The binder covers a surface made of helices, neighbouring strands and the loop between those strands. This surface belongs to a LexA repressor DNA-binding domain-containing protein from Streptomyces, and the sequence shown may be one domain of it. The binder is a nanobody (VHH). Nothing here is measured: the structures and all effects on binding are a model's predictions.

Target sequence: MHRVEHLTDIQERILRCIRQAIVDHGEAPTVREIGDAVGMSSRSSVHYQLVELEAKHAIVREPGRSRGIRLA

Starting nanobody: EVQLLESGGGEVQPGGSLRLSCAASGFTFSDYIMSWYRQAPGKQREWVSVIFPDGKTVYAESVKGRFTISRDNAKNTLYLQMSSLRAEDTAVYYCAKADDDYDVGPVYWGQGTLVTVKP

A model of the two together, with the target as the first chain:
Amino acid sequence: MHRVEHLTDIQERILRCIRQAIVDHGEAPTVREIGDAVGMSSRSSVHYQLVELEAKHAIVREPGRSRGIRLA
Amino acid sequence: EVQLLESGGGEVQPGGSLRLSCAASGFTFSDYIMSWYRQAPGKQREWVSVIFPDGKTVYAESVKGRFTISRDNAKNTLYLQMSSLRAEDTAVYYCAKADDDYDVGPVYWGQGTLVTVKP
């Protein structure tokens, strides 16, 4: 089993959302799309979770791109 | 329009401290996620720390416990307090601003301020 340490429940849901968007549409979701999918209305809350996921090495953010999330 | 101006870089001995500042203008500073990045000679730019509008902070593992990001919304200024500096912290440090709701990371960058930690 792939180990990404200590993801919270919301972080697991976000990561699944990212994986599914890539599978279904060939590209990562936007911050807004993630928020809609997991029930977070605050963009700051979604960004916080993405920064945490990157710190835990589950994703890589590519600044300057609107759909700039890659799975680690 | 968006302007970010870093200052406070310089030469320091290992174990030393520096405080970096970033003067921001052209946007409502308090509404935005702000970041510090750094780029060592010959290396790719890497994320150092992020601070959110509500004051939450996140740090790259390599700087946790040694660096502290902060913001002063009244002065439109972002700070990075660096302590216990090591040679590997030598880099140009960049202040960075996130864009709107649809971008996942910073799109505006300052010119950078050089931090040199003597070997």

Numbering is sequential along each chain, not by an antibody scheme. Each candidate makes one substitution in the working design, the best variant so far. Initially that is the starting nanobody, which the model cannot place on the target with confidence.

The first candidate is p.Asp103Tyr in CDR3, where the aspartate has no assignable contacts. The predicted effect is negative. The pose is still uncertain with tyrosine, so contacts cannot explain the result.

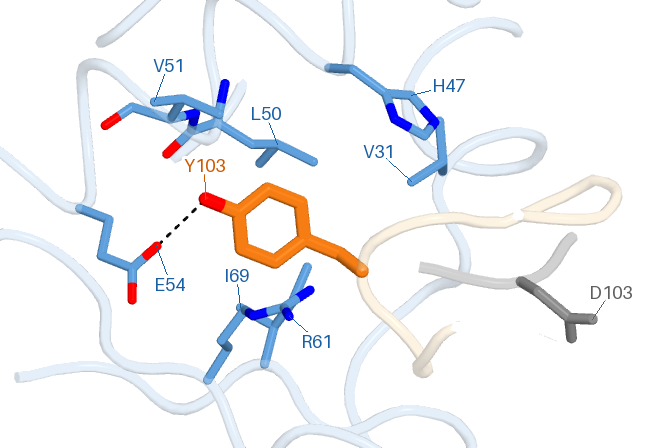
Close-up of p.Asp103Tyr, with the old binder laid onto the new pose, the old side chain gray, the new one orange, and target Val31, His47, Leu50, Val51, Glu54, Arg61 and Ile69 blue. Here and below, any dashes link polar atoms that lie close in one sampled model; the discussion ignores those that don't recur across predictions.

In CDR1, p.Ile33Thr replaces an isoleucine whose partners are likewise undefined. It is predicted to weaken binding. No reliable pose emerges, and it is only a guess that the smaller, more polar threonine gives up useful hydrophobic surface. The starting nanobody remains the working design.

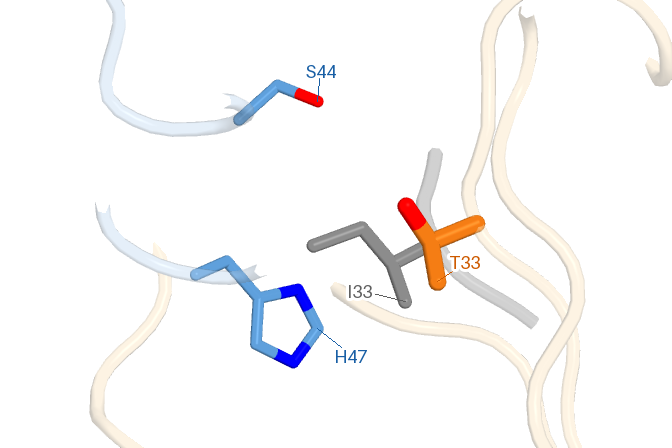
The p.Ile33Thr site with target Ser44 and His47.

The substitution p.Tyr102Asp exchanges a CDR3 aromatic ring, also without assignable contacts, for a short acid. This is predicted to strengthen binding greatly, and the candidate becomes the working design. The nanobody now takes a defined pose, with Asp102 resting against target Thr30 and hydrogen bonding to the backbone of target Arg32. A carboxylate is a good acceptor for backbone NH groups near the start of a helix, and it probably fits where tyrosine is too bulky.

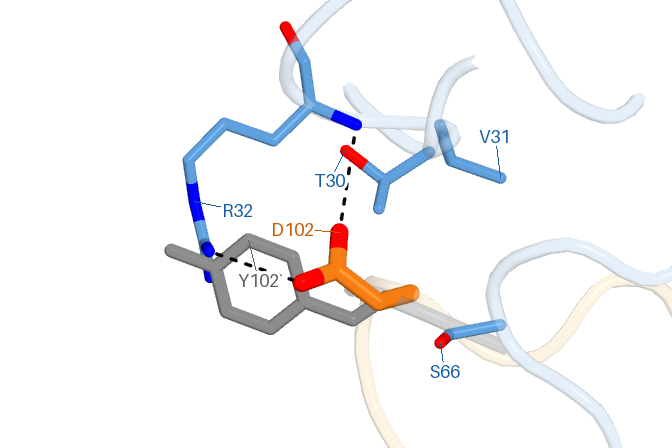
Target Thr30, Val31, Arg32 and Ser66 around p.Tyr102Asp.

In CDR2, p.Pro53Ala removes a proline that only grazes target Ser44. The predicted effect is negative. Alanine makes no lasting contact, and binder Asp103 loses its packing against target Gly64. The proline may matter more for shaping CDR2 than for touching the target.

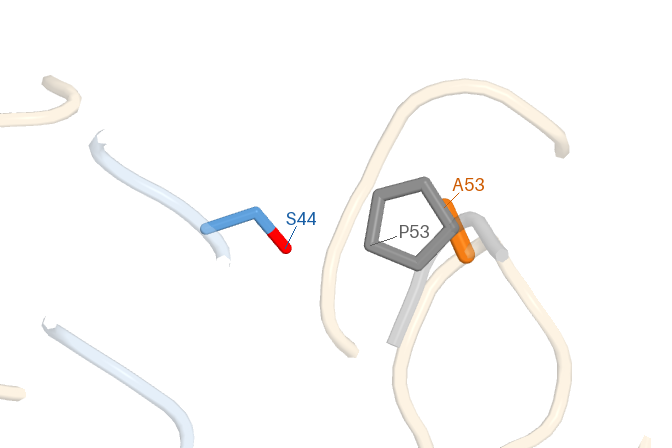
The p.Pro53Ala site with target Ser44.

Next, p.Val104Leu lengthens a CDR3 side chain by one carbon. The valine nestles against target Arg61, Gly68 and Ile69, while its backbone hydrogen bonds to Arg61 and to the backbone of target Arg65. Binding is predicted to weaken sharply. Leucine still touches Arg61 and Ile69 and pairs its backbone with target Gly64 and Arg65, but loses the Gly68 contact and the bond to Arg61. Hydrogen bonds from binder Asp101, Asp102 and Pro106 to target His47, Arg32 and Gly64, respectively, also disappear. The longer side chain seems to displace much of CDR3.

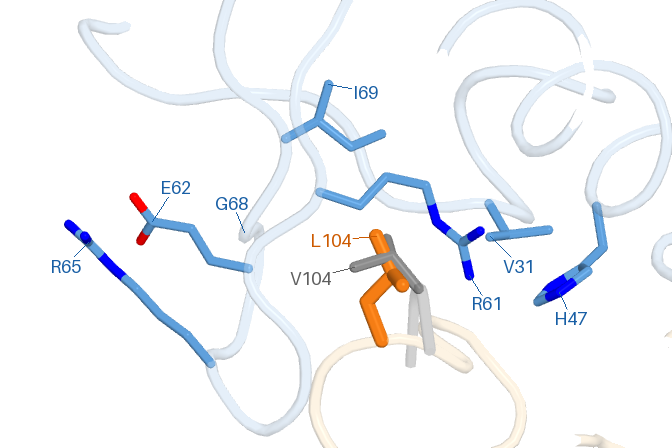
The substitution p.Val104Leu among target Val31, His47, Arg61, Glu62, Arg65, Gly68 and Ile69.

With p.Asp102Arg, the charge is reversed on the residue that meets target Thr30 and the Arg32 backbone. The predicted effect is strongly negative. The model can no longer settle on a pose. Arginine cannot stand in as a hydrogen-bond acceptor and, like tyrosine, may be too large; nearby target arginines could also repel it.

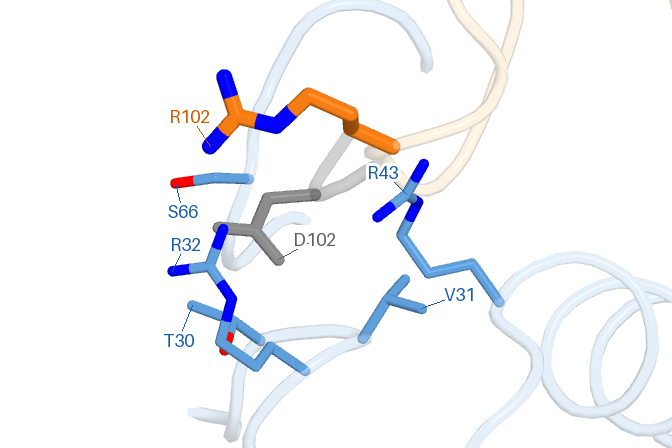
Target Thr30, Val31, Arg32, Arg43 and Ser66 around p.Asp102Arg.

The candidate p.Asp31Thr alters a CDR1 residue that has no persistent contact with the target. Predicted binding is essentially unchanged. Threonine finds no partner either, which suggests that the position lies outside the interface. The working design keeps Asp31.

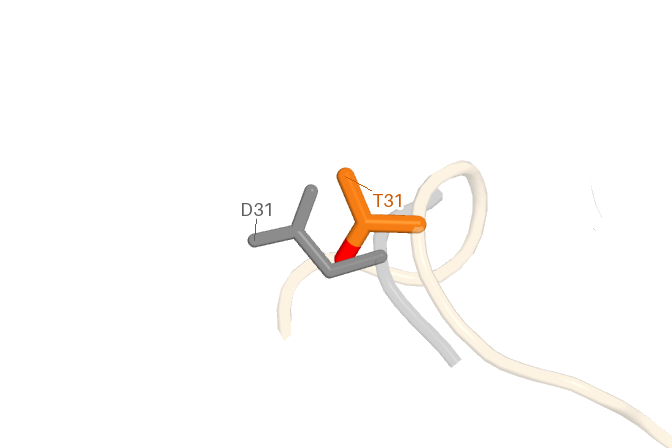
The p.Asp31Thr site, with no target residue near enough to draw.

The substitution p.Val104Arg puts a long, positively charged side chain where valine lies against target Arg61, Gly68 and Ile69. It is predicted to weaken binding severely. The nanobody loses its defined placement, so no new contacts can be assigned. Arginine is probably too long for a site that does not suit even leucine, and it would bring a like charge close to target Arg61.

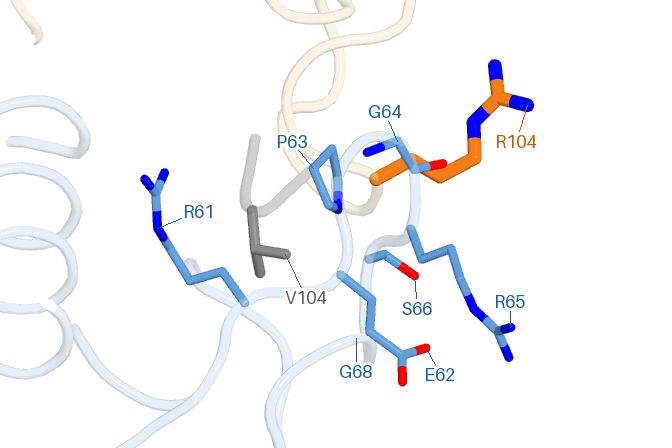
Target Arg61, Glu62, Pro63, Gly64, Arg65, Ser66 and Gly68 around p.Val104Arg, with the variant laid onto the earlier design's pose.

In CDR3, p.Val107Phe enlarges a residue that just brushes target Gly64. The substitution is predicted to weaken binding. Phenylalanine has no stable contact with the target, so the ring apparently adds bulk without adding interface, though the contacts alone say little about the cost.

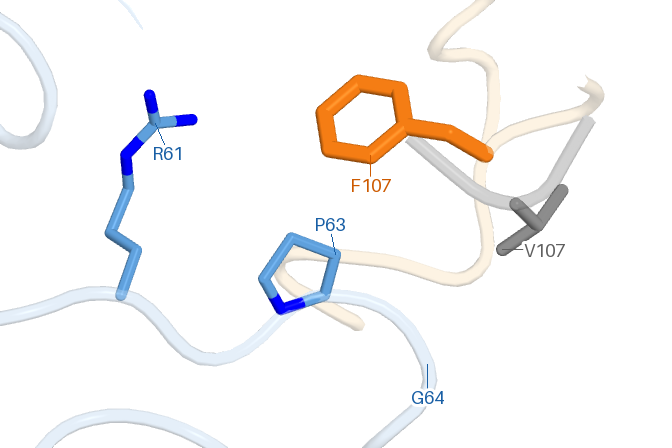
The p.Val107Phe site with target Arg61, Pro63 and Gly64.

Near the start of CDR3, p.Ala98Tyr replaces a small residue that has no lasting partner on the target. The predicted effect is positive, and the working design now carries Tyr98 as well as Asp102. The tyrosine lies against target His47 and hydrogen bonds to target Arg61. Its ring and hydroxyl plausibly span a gap that alanine leaves open, linking a target helix to a target strand.

Other contacts rearrange with it. The backbone of binder Asp101 moves its hydrogen bond from target His47 to Arg43. Binder Asp103 trades packing against target Gly64 for a hydrogen bond to that residue's backbone, and comes to rest on target Pro63, where binder Tyr37 loses its contact.

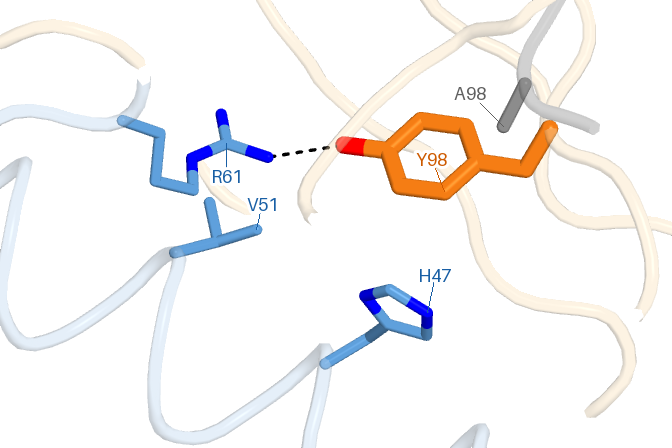
Target His47, Val51 and Arg61 around p.Ala98Tyr.

In CDR2, p.Lys56His changes a lysine that leans on target Tyr48. Binding is predicted to weaken greatly. Histidine still meets Tyr48, so the contacts do not account for the loss. One possibility is that the mostly neutral histidine lacks a positive charge that suits the aromatic ring and the nearby target Glu52.

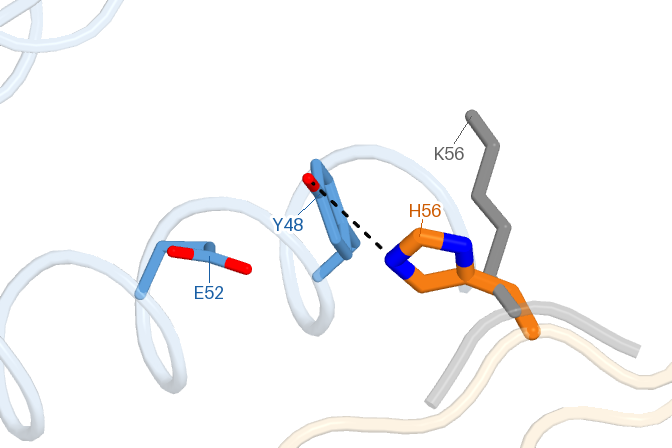
The p.Lys56His site with target Tyr48 and Glu52.

The candidate p.Pro106Phe swaps a CDR3 proline, which sits against target Pro63, for a large aromatic residue. Its predicted effect is strongly negative. The model gives no dependable arrangement of the complex. Proline restricts the backbone and offers a compact nonpolar surface, so phenylalanine may both loosen CDR3 and crowd the target loop.

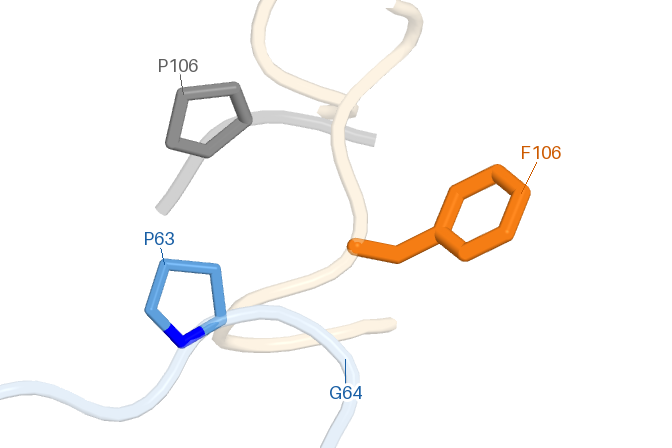
Target Pro63 and Gly64 beside p.Pro106Phe, with the variant laid onto the earlier design's pose.

With p.Pro53Ser, a small polar residue takes the place of the CDR2 proline that skims target Ser44. This is predicted to weaken binding. Serine finds no steady partner. In CDR3, binder Asp102 loses its bond to the target Arg32 backbone, and binder Asp103 shifts its packing from target Pro63 to Gly64. Binder Tyr37 regains target Pro63, and binder Val104 again pairs its backbone with target Arg65. Since alanine and serine both fall short, the rigidity of proline is the likely asset here.

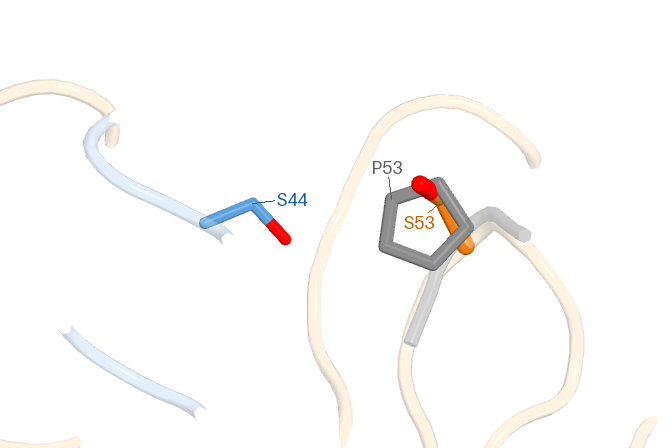
The p.Pro53Ser site with target Ser44.

Next, p.Val104Trp introduces an indole where valine is now surrounded by target Arg61, Glu62, Gly68 and Ile69 and bonds to Arg61 through its backbone. The predicted effect is large and negative. No trustworthy pose remains. Leucine, arginine and tryptophan differ in chemistry but all exceed valine in size, which points to limited room, or perhaps a preference for valine's beta-branched shape.

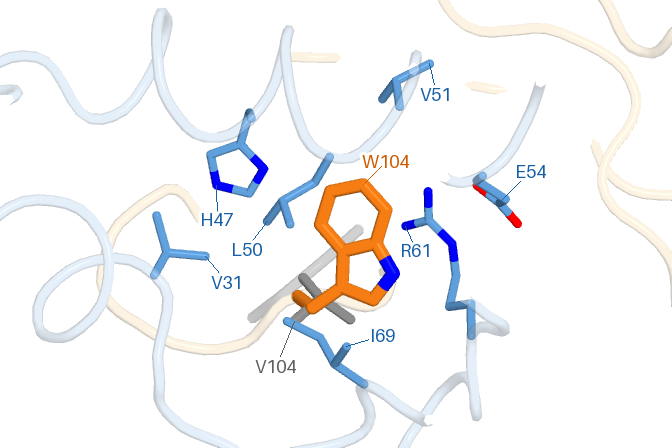
The substitution p.Val104Trp among target Val31, His47, Leu50, Val51, Glu54, Arg61 and Ile69.

The substitution p.Lys56Met keeps a long, flexible side chain at the position that meets target Tyr48, and removes its charge. It is predicted to weaken binding sharply. Methionine preserves the Tyr48 contact. Elsewhere, binder Asp102 loses its bond to the target Arg32 backbone, while binder Asp103 leaves target Pro63 to lie against Gly64 and bond to the Arg65 backbone. Binder Tyr37 picks up Pro63. Histidine and methionine both keep the local packing yet fare poorly, so lysine's charge may be what counts, although no salt bridge is seen for it.

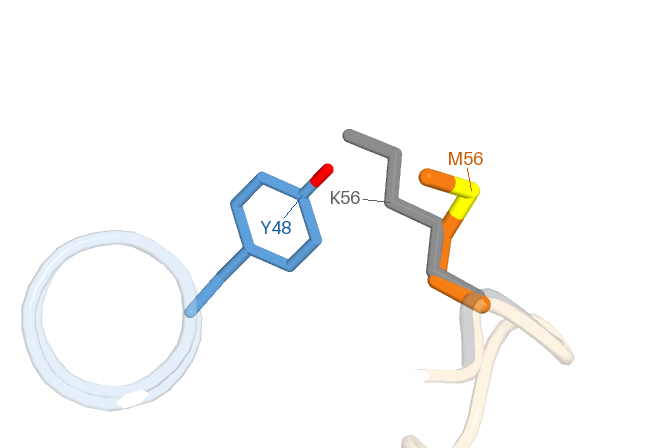
The p.Lys56Met site with target Tyr48.

In p.Pro106Val, the proline facing target Pro63 gives way to a nonpolar residue of similar size. Binding is predicted to weaken markedly. The nanobody's position becomes uncertain. Bulk alone is an unlikely explanation with valine, which suggests that CDR3 depends on the backbone constraint of the proline ring.

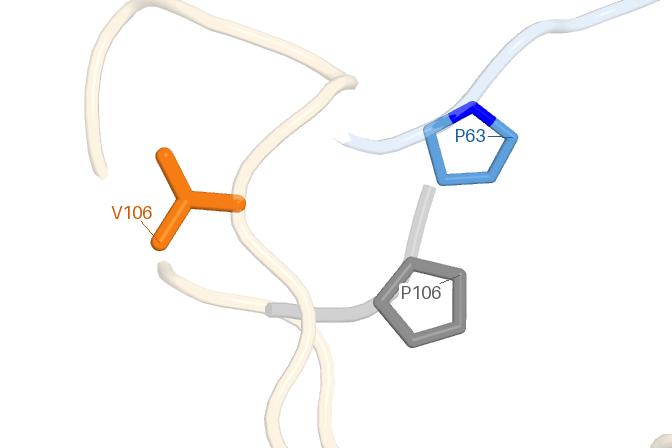
Target Pro63 beside p.Pro106Val, with the variant laid onto the earlier design's pose.

The candidate p.Pro106Leu places a longer, more flexible aliphatic chain at the same contact with target Pro63. The predicted effect is heavily negative. Once more the model cannot place the binder reliably. Three hydrophobic replacements of different shapes behave alike, so nonpolar surface apparently cannot make up for proline's geometry.

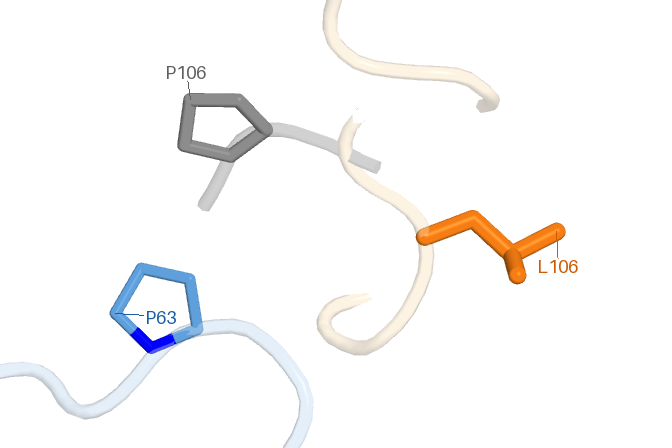
Target Pro63 beside p.Pro106Leu, with the variant laid onto the earlier design's pose.

With p.Asp103Leu, a nonpolar side chain replaces the CDR3 acid that rests on target Pro63 and hydrogen bonds to the Gly64 backbone. Predicted binding stays about level, and the working design keeps Asp103. Leucine lies along target Gly64, Arg65 and Ser66. Binder Asp102 gains a salt bridge with target Arg32, binder Tyr37 meets target Pro63, and binder Val104 pairs its backbone with target Arg65. In return, binder Asp101 loses its backbone bond to target Arg43, and Val104 its packing against target Arg61. These gains and losses seem to cancel. The position may not accept just any residue, given the result for the larger tyrosine in the starting nanobody.

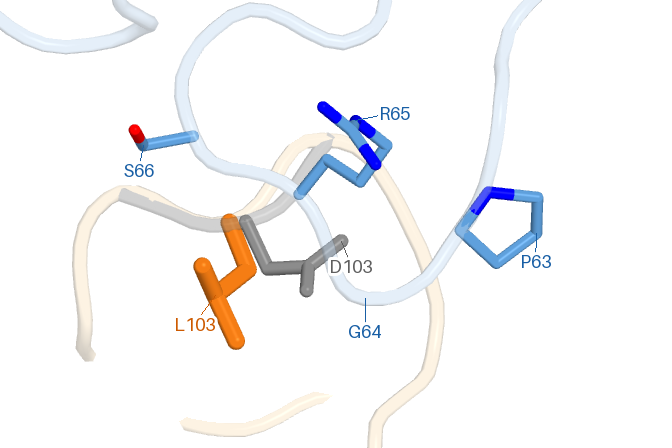
Target Pro63, Gly64, Arg65 and Ser66 around p.Asp103Leu.

The best design overall is the starting nanobody with p.Tyr102Asp and p.Ala98Tyr. It is predicted to bind far more strongly than the start, and its interface is modelled with confidence.

Final nanobody: EVQLLESGGGEVQPGGSLRLSCAASGFTFSDYIMSWYRQAPGKQREWVSVIFPDGKTVYAESVKGRFTISRDNAKNTLYLQMSSLRAEDTAVYYCAKYDDDDDVGPVYWGQGTLVTVKP

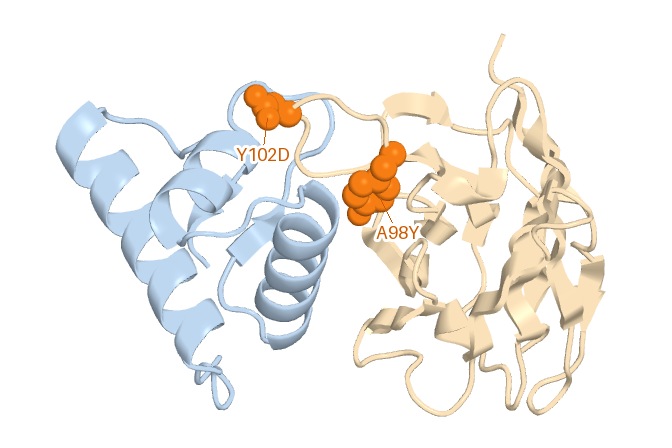
The whole final complex, with the target pale blue, the binder pale orange, and the side chains from p.Ala98Tyr and p.Tyr102Asp as orange spheres.

Against this target, the predictions favor a closely fitted CDR3. Binder position 102 is best as a short acid, which meets target Thr30 and the Arg32 backbone and, in the final design, forms a salt bridge with Arg43. The backbones of binder Asp100 and Asp101 also bond to target Arg43. A tyrosine at binder position 98 reaches target His47 and Arg61, a compact valine at 104 fits among target Arg61, Glu62, Gly68 and Ile69, and a proline at 106 faces target Pro63.

Along the helical face from target Ser44 to Ala55, the modelled interface uses the nonpolar and aromatic binder residues Ile33, Trp47, Val50, Phe52 and Val58, of which only Ile33 is varied here. Beside them, the predictions favor lysine at 56, against target Tyr48, and proline at 53. They tolerate threonine at binder position 31 and leucine at 103, without gain. They argue against tyrosine or arginine at 102, side chains larger than valine at 104, phenylalanine at 107, loss of the lysine at 56, and replacement of the proline at 53 or, above all, at 106.